# Binding the strand and helix of a Citrus Bet v I protein

A glutamate juts from a strand near the start of the target, a Bet v I/major latex protein domain-containing protein from Citrus. A 73-residue minibinder lays its fourth strand alongside that strand and rests its helix against a neighboring target helix. All structures and binding changes here are a computer model's predictions, not observations.

Target sequence: MSLAGELEAVIEVKASADKVHEVFSCRPHIVTSISPQSVQSCELIEGEWGRPGAVICWTFTRYAGNPQIVKELIEVVDNENYITIFKLIEGNVLEMLYKSFYSVAKVTQKDDHEGGSLVRFTYKYERKNENVPDLESKVLEMMINIVKNIDAYLIQHEEARADDTDQVLLVNVNSQEIESPSQ

Starting binder: KTMILTVSRPRVTREGGLKTTEVRMRIYDRDDPDNPIPVTFRFTRPDNGNDDPVRADAAVAIRFGRRLVKRLE

Predicted complex (target, then binder):
Amino acid sequence: MSLAGELEAVIEVKASADKVHEVFSCRPHIVTSISPQSVQSCELIEGEWGRPGAVICWTFTRYAGNPQIVKELIEVVDNENYITIFKLIEGNVLEMLYKSFYSVAKVTQKDDHEGGSLVRFTYKYERKNENVPDLESKVLEMMINIVKNIDAYLIQHEEARADDTDQVLLVNVNSQEIESPSQ
Amino acid sequence: KTMILTVSRPRVTREGGLKTTEVRMRIYDRDDPDNPIPVTFRFTRPDNGNDDPVRADAAVAIRFGRRLVKRLE
Repeated sequence: MSLAGELEAVIEVKASADKVHEVFSCRPHIVTSISPQSVQSCELIEGEWGRPGAVICWTFTRYAGNPQIVKELIEVVDNENYITIFKLIEGNVLEMLYKSFYSVAKVTQKDDHEGGSLVRFTYKYERKNENVPDLESKVLEMMINIVKNIDAYLIQHEEARADDTDQVLLVNVNSQEIESPSQ
Repeated sequence: KTMILTVSRPRVTREGGLKTTEVRMRIYDRDDPDNPIPVTFRFTRPDNGNDDPVRADAAVAIRFGRRLVKRLE
């Protein structure tokens, strides 16, 4: 079996590409609030948010067993092409199983006035041996869910900033009920 | 929910002494078929004229796709 592989998914989202890229590159820590069942913590260990050289320590909920701790170096932040590259540098699970593991996020704006974006997430890896469990599917499944939650969050915040007064205030006034802005 | 998996035939390219086997899959909610998630596996190994490892690599990708479908259901 091959030890080197690549796994990629493309997720269609409603949020604009610059906003999604900003979450990945500059403020990934907000995913602890957006997807708390998957992401328990996100700490900046070294460097600065939004710049190459940042070292981030993640704690993810695991499928079974203890939480997964992952330290990643942000190697690339490309604000022109909406690319962020994360390199695994330490981890209580992934480091033991992989010689290398890279996560590449690329966001592209959809063409021709459709709105929304395509989020391309690619894992590039080399396993230490052929008997590695299929952790790539677990990592990908978690990322798909996080991206969908980021999209929902960004849409609600963009809608809240742009349209909130017209729609939410009318509901609150007419019904005498306090409706949560997060629908 | 019921997730559906579609799988392409493997595509093989040979360049620079390397052989890459690519399997493209689509995963979608049966009740929302217009919003698929395309998933791509690529396996790269030295191209040394071995028998038919393409079939083995494709089988691994299909097994992975089925497991991913179950996790998304």

Each trial mutates the baseline, the best design so far. Mutations always belong to the binder.

## Along the paired strands

Is Thr40Arg/Arg42Asn/Arg45Phe/Asp57Met likely to help or hurt? The backbones of Thr40 and Arg42 hydrogen-bond to target Glu8 and Glu6, respectively, and Arg42 forms salt bridges with both. Arg45 rests on target Ser2, which Asp57 only grazes. The prediction is that it hurts badly. No reliable pose emerges; losing the salt bridges may contribute, but no single mutation can be blamed.

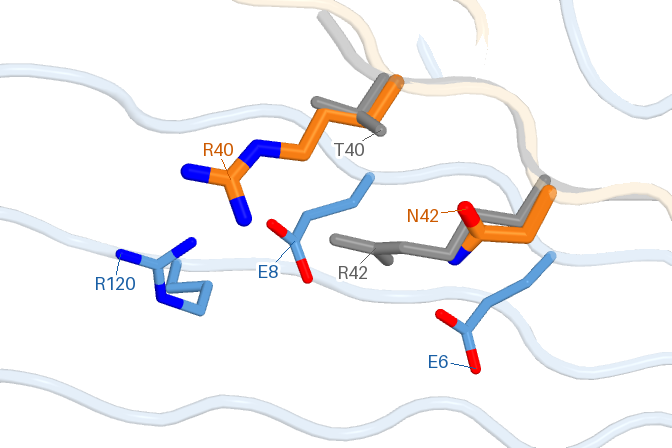
Arg42Asn and Thr40Arg are overlaid on the baseline pose near target Glu6 and Glu8, with old side chains gray, new ones orange and target residues blue. Throughout, dashed lines are the polar contacts of just the one model drawn; the text goes by what most predictions agree on, which may be fewer bonds.

How does predicted affinity respond to Ile37Phe, where the isoleucine lies against Ile144 of the target helix? It falls steeply. The model cannot place the binder with confidence, suggesting that this hydrophobic spot is sensitive to side-chain shape.

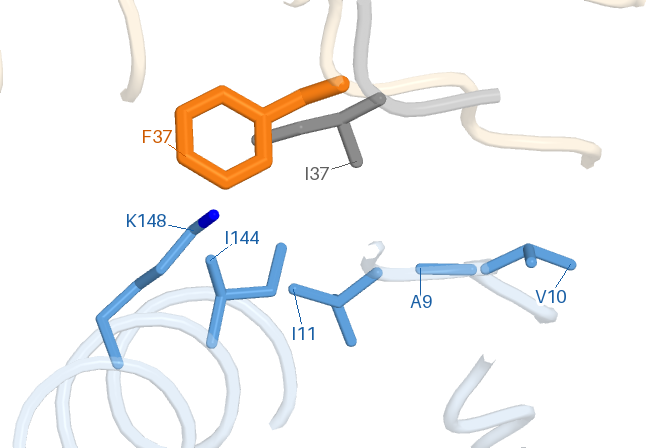
Ile37Phe is shown with target Val10, Ile11, Ile144 and Lys148.

Is Arg45Val/Val60Phe/Arg67Glu/Leu68Pro a gain or a loss? Arg45 touches target Ser2, while on the binder helix Val60 has no steady partner, Arg67 pairs with target Asp134, and Leu68 meets Ser137 and Glu141. The model indicates a large loss, with no dependable pose. Glutamate could repel Asp134 and proline could distort the helix, though neither is tested alone.

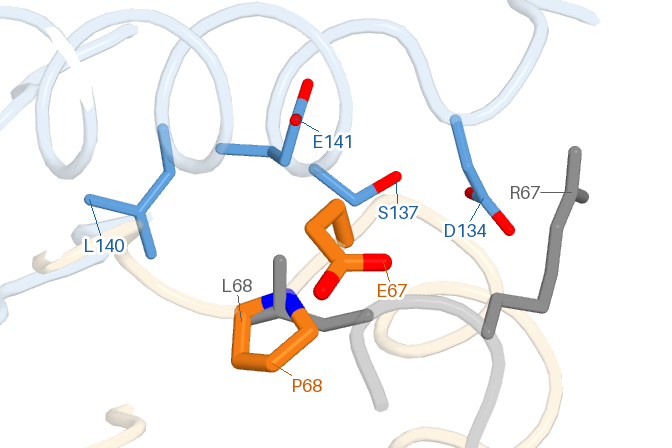
Leu68Pro and Arg67Glu are overlaid on the baseline pose beside target Asp134, Ser137 and Glu141.

Does Arg45Glu, at the strand position touching target Ser2, strengthen binding? No, predicted binding is much weaker, and the placement becomes uncertain. Arginine's long reach or its positive charge may suit this acidic site, but the one contact hardly explains so large an effect.

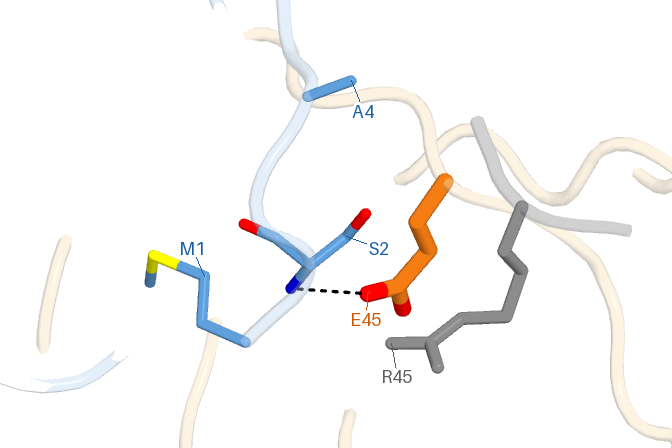
Arg45Glu is shown near target Met1, Ser2 and Ala4.

Is Val39His affinity-enhancing, affinity-reducing or neutral? The valine brushes target Leu7, Glu8, Ala9 and Leu140. The mutation is computed to be strongly affinity-reducing. No convincing complex forms, perhaps because a polar ring fits poorly among mostly hydrophobic neighbors.

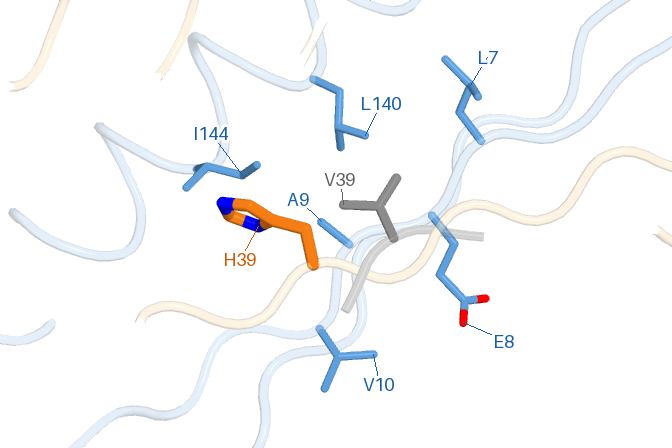
Val39His is shown among target Leu7, Ala9, Leu140 and Ile144.

## The binder's sheet and the ends of the interface

How would Lys19Leu change engagement, given that this third-strand lysine has no steady target contact? Modelled engagement strengthens greatly, and this becomes the baseline. Leu19 has no steady contact either, yet Val39 now packs against target Leu140, Phe43 against Ser2 and Arg71 against Ser137. The benefit seems indirect, possibly from a steadier binder fold.

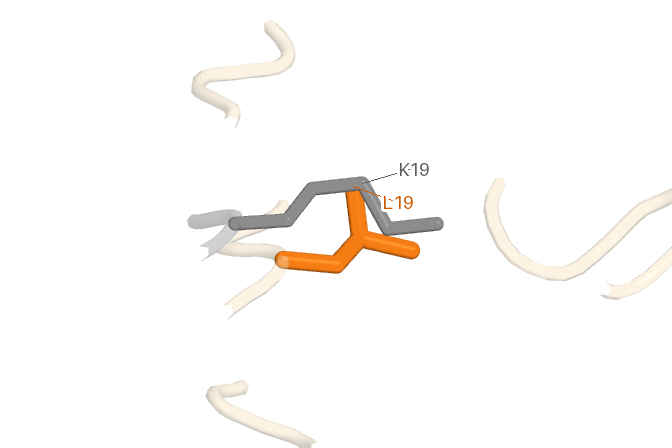
Lys19Leu is shown with no target residue close enough to draw.

Is Val39Pro/Phe43Met/Arg67Val/Leu72Val likely to help or hurt? Val39 touches target Leu140, Phe43 touches Ser2, Arg67 pairs with Asp134, and Leu72 covers Glu141 and Ile144. It is expected to hurt severely, and no trustworthy pose remains. Proline may disrupt the strand and valine cannot form the salt bridge, but their effects are inseparable from the rest.

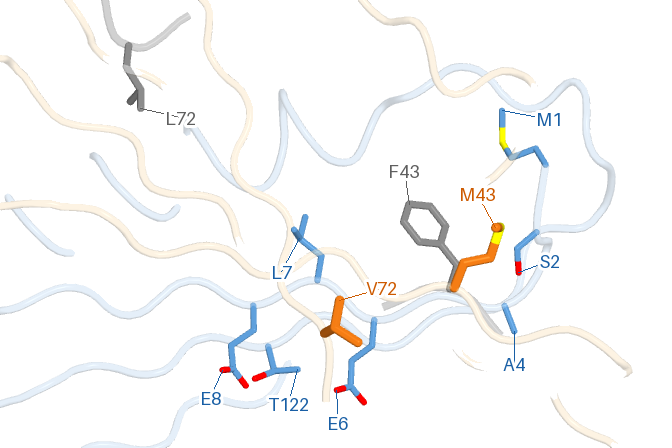
Leu72Val and Phe43Met are overlaid on the baseline pose, with target residues including Ser2, Ala4 and Leu7.

What happens to predicted affinity with Arg45His, again replacing the arginine against target Ser2? It drops sharply. Histidine only skims target Met1 and Ser2, Phe43 moves from Ser2 to Ala4 and Gly5, and the binder helix loses contacts with Leu140 and Ile144. Like glutamate, histidine may lack the reach or positive charge to hold this end.

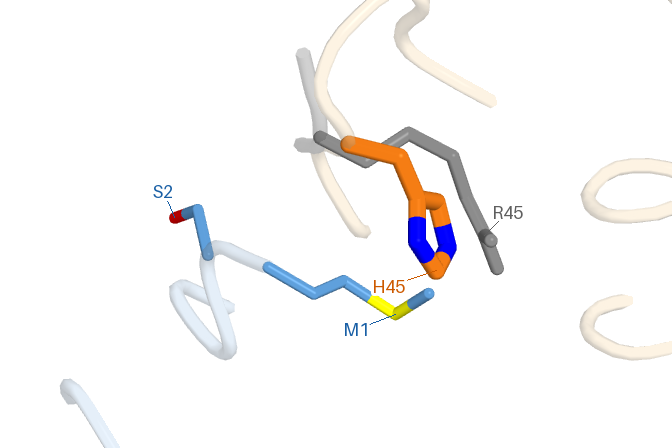
Arg45His is shown beside target Met1 and Ser2.

Is Arg42Phe a gain or a loss? The arginine holds target Glu6 through a backbone hydrogen bond, packing and a salt bridge. By prediction, it is a heavy loss. Phenylalanine keeps the hydrogen bond and packing, but the salt bridge goes and the binder shifts. Its Pro46 meets target Met1, while Phe43 leaves Ser2 and Phe64 leaves Leu7 and Glu136. The charge pair probably helps position the binder.

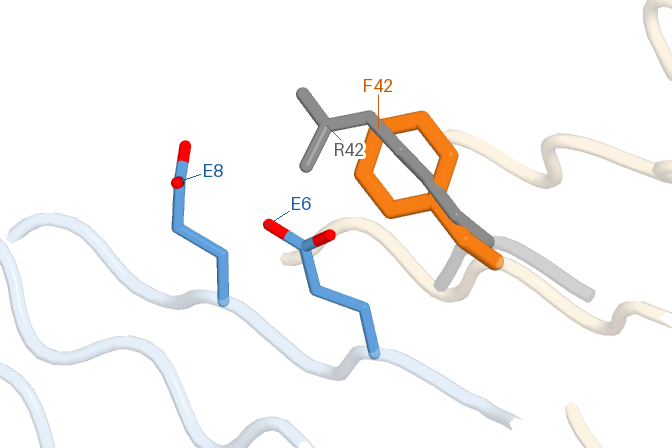
Arg42Phe is shown with target Glu6 and Glu8.

Does Arg9Glu/Leu19Val/Met25Gln/Val39Pro strengthen binding? Loop residue Arg9 and third-strand Leu19 and Met25 have no steady target contacts, while Val39 meets target Leu140. No, computed binding is far weaker, with no settled pose. Proline at 39 is again a suspect, though the other mutations could disturb the fold.

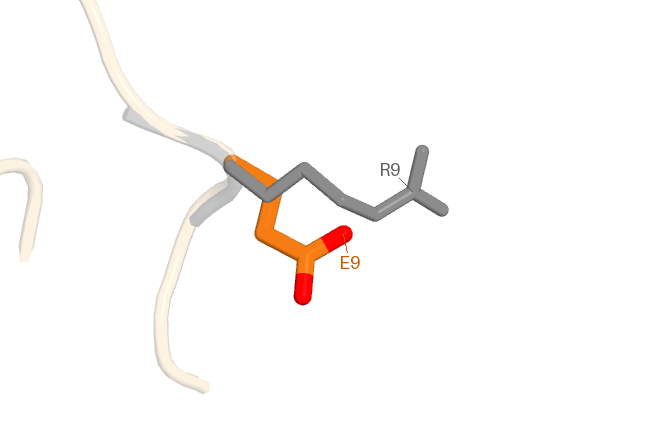
Arg9Glu is overlaid on the baseline pose, with no target residue close enough to draw.

## The helix face and the strand beside it

Does Leu68Tyr enhance affinity, reduce it or leave it alone? The leucine sits against target Leu140 and Glu141. Predicted affinity is greatly reduced. Tyrosine contacts Glu141 and Ile144, and binder Arg71 gains a salt bridge to Glu141. However, Val39 loses target Leu140 and Phe64 loses Leu7 and Glu136, as though the larger ring pries nearby packing apart.

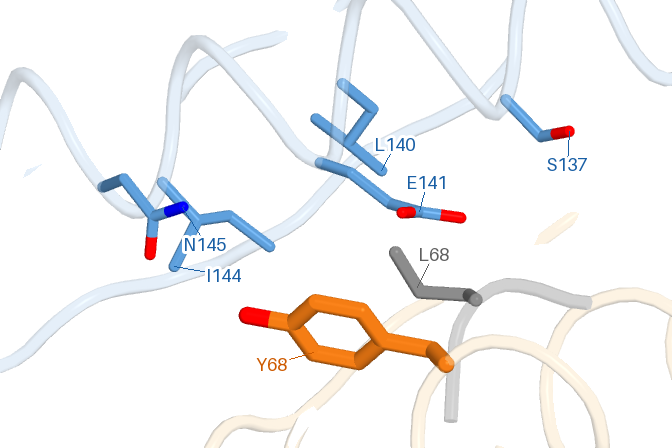
Leu68Tyr is shown against target Leu140, Glu141 and Ile144.

How would Arg42Glu, replacing the salt-bridge partner of target Glu6, change engagement? It weakens markedly in the model, which finds no credible pose. An acid here would face target Glu6 and Glu8; together with the phenylalanine result, this points to a need for positive charge.

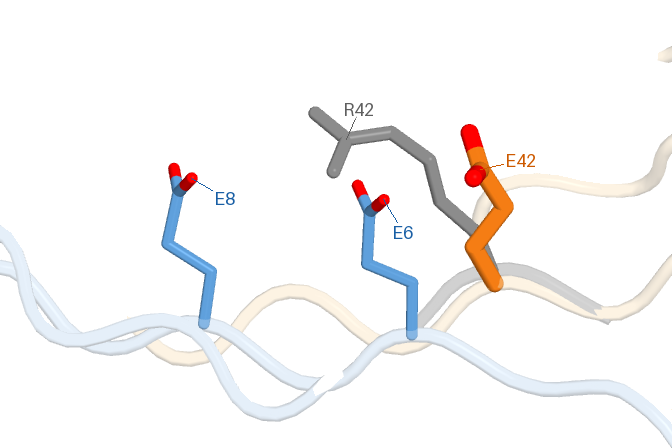
Arg42Glu is overlaid on the baseline pose near target Glu6 and Glu8.

Is Leu72Arg likely to help or hurt at the end of the binder helix, where leucine covers target Glu141 and Ile144? It is predicted to hurt a great deal, leaving the pose unresolved. Arginine could in principle pair with Glu141, but hydrophobic packing apparently matters more here.

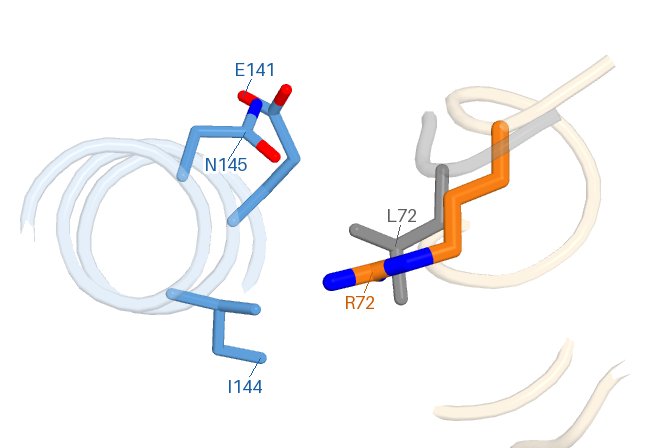
Leu72Arg is overlaid on the baseline pose near target Glu141, Ile144 and Asn145.

How does predicted affinity change with Ile37Leu, at the contact with target Ile144? It falls a long way. Leucine only grazes target Ile11, Glu12, Ile144 and Lys148, and the binder slides. Its Pro38 trades target Val10 for Glu12, Asn35 hydrogen-bonds to Lys14, and Val39 loses Leu140. Since phenylalanine also fares poorly, isoleucine's branching near the backbone may help keep the strands aligned.

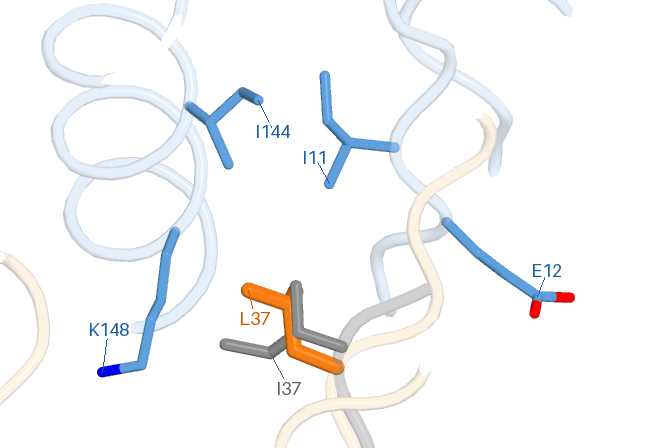
Ile37Leu is shown with target Ile11, Glu12, Ile144 and Lys148, the old binder overlaid on the new pose.

Is Val39Ile, at the contact with target Leu140, a gain or a loss? It is a predicted gain and becomes the baseline. Isoleucine keeps Leu140 and adds target Ala9, although Arg42 loses packing against Glu6 and Leu72 against Glu141 and Ile144. The extra methyl group probably fills space while keeping valine's hydrophobic, strand-friendly character.

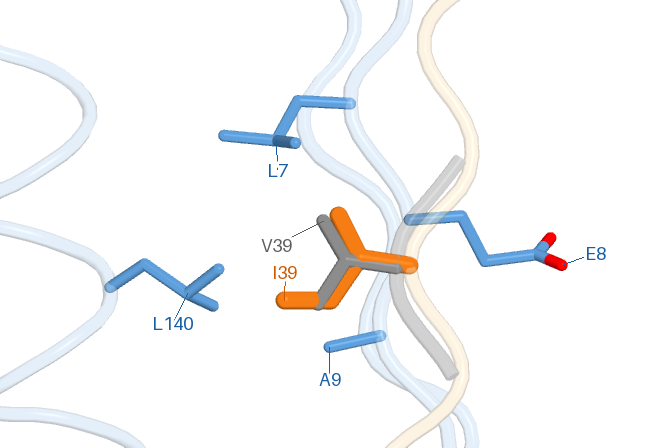
Val39Ile is shown among target Leu7, Ala9 and Leu140.

Does Glu15Ser/Pro38Leu/Thr44Ile/Phe64Leu strengthen binding? Second-strand Glu15 has no steady contact. Pro38 packs against target Val10 and bonds to its backbone, Thr44 bonds to the backbone of Ala4, and helical Phe64 touches Leu7, Glu136, Ser137 and Leu140. Yes, predicted binding strengthens, and all four mutations are kept.

Ser15 still has no steady partner, Leu38 preserves the Val10 contacts, and Ile44 adds packing against target Ala4 and Gly5 to its backbone bond. Leu64 meets Asp134 and Glu136. Binder Leu68 and Leu72 pick up Ile144 and Arg42 packs against Glu6 again, while Ile39 loses Leu140. Better strand packing may contribute, but no mutation can be credited individually.

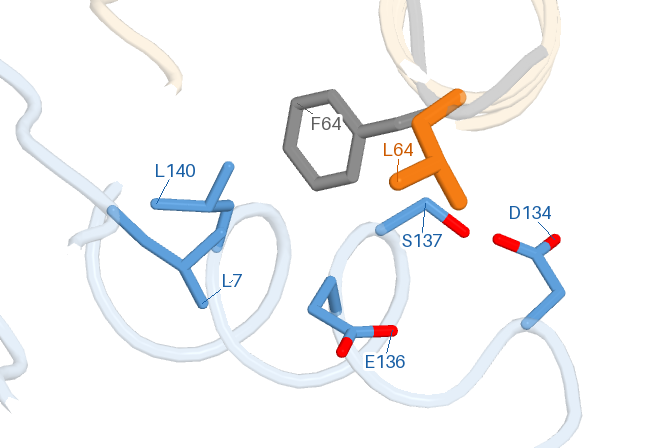
Phe64Leu is shown with target Leu7, Asp134, Glu136 and Leu140.

## The whole interface

The best design carries Glu15Ser/Lys19Leu/Pro38Leu/Val39Ile/Thr44Ile/Phe64Leu. Its predicted binding is far better than the starting binder's, and its interface is modelled with confidence.

Final binder: KTMILTVSRPRVTRSGGLLTTEVRMRIYDRDDPDNPILITFRFIRPDNGNDDPVRADAAVAIRLGRRLVKRLE

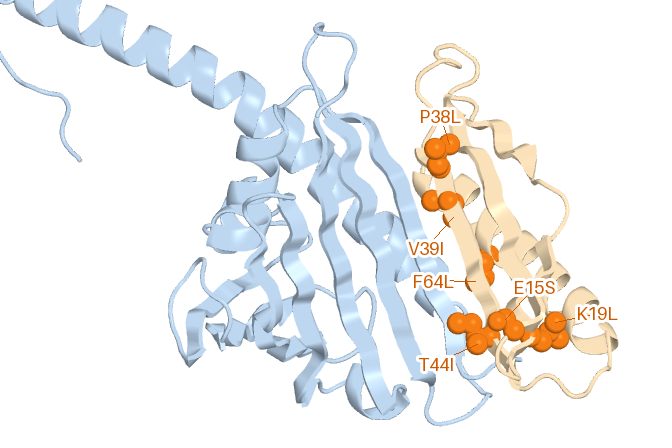
The final complex shows the target in pale blue and the binder in pale orange, with side chains that differ from the start as orange spheres.

The predictions favor a binder strand whose positions 38, 40, 42 and 44 pair with the backbone of target Val10, Glu8, Glu6 and Ala4. They favor arginine at 42 for Glu6 and at 45 for Met1 and Ser2. Hydrophobic packing comes from isoleucines at 37 and 39, against Ile144 and Ala9, and from Phe41, against Leu7 and Leu140.

On the binder helix, they favor leucines at 68 and 72 against the target's Leu140 and Ile144 patch. Arg67 and Arg71 pair with Asp134, though neither is tested alone. Away from the interface, leucine is preferred to lysine at 19.

They disfavor acids at 42 or 45, phenylalanine at 42, histidine at 39 or 45, tyrosine at 68, arginine at 72, and phenylalanine or even leucine at 37. Proline at 39 or 68 is also suspect, although it appears only alongside other mutations.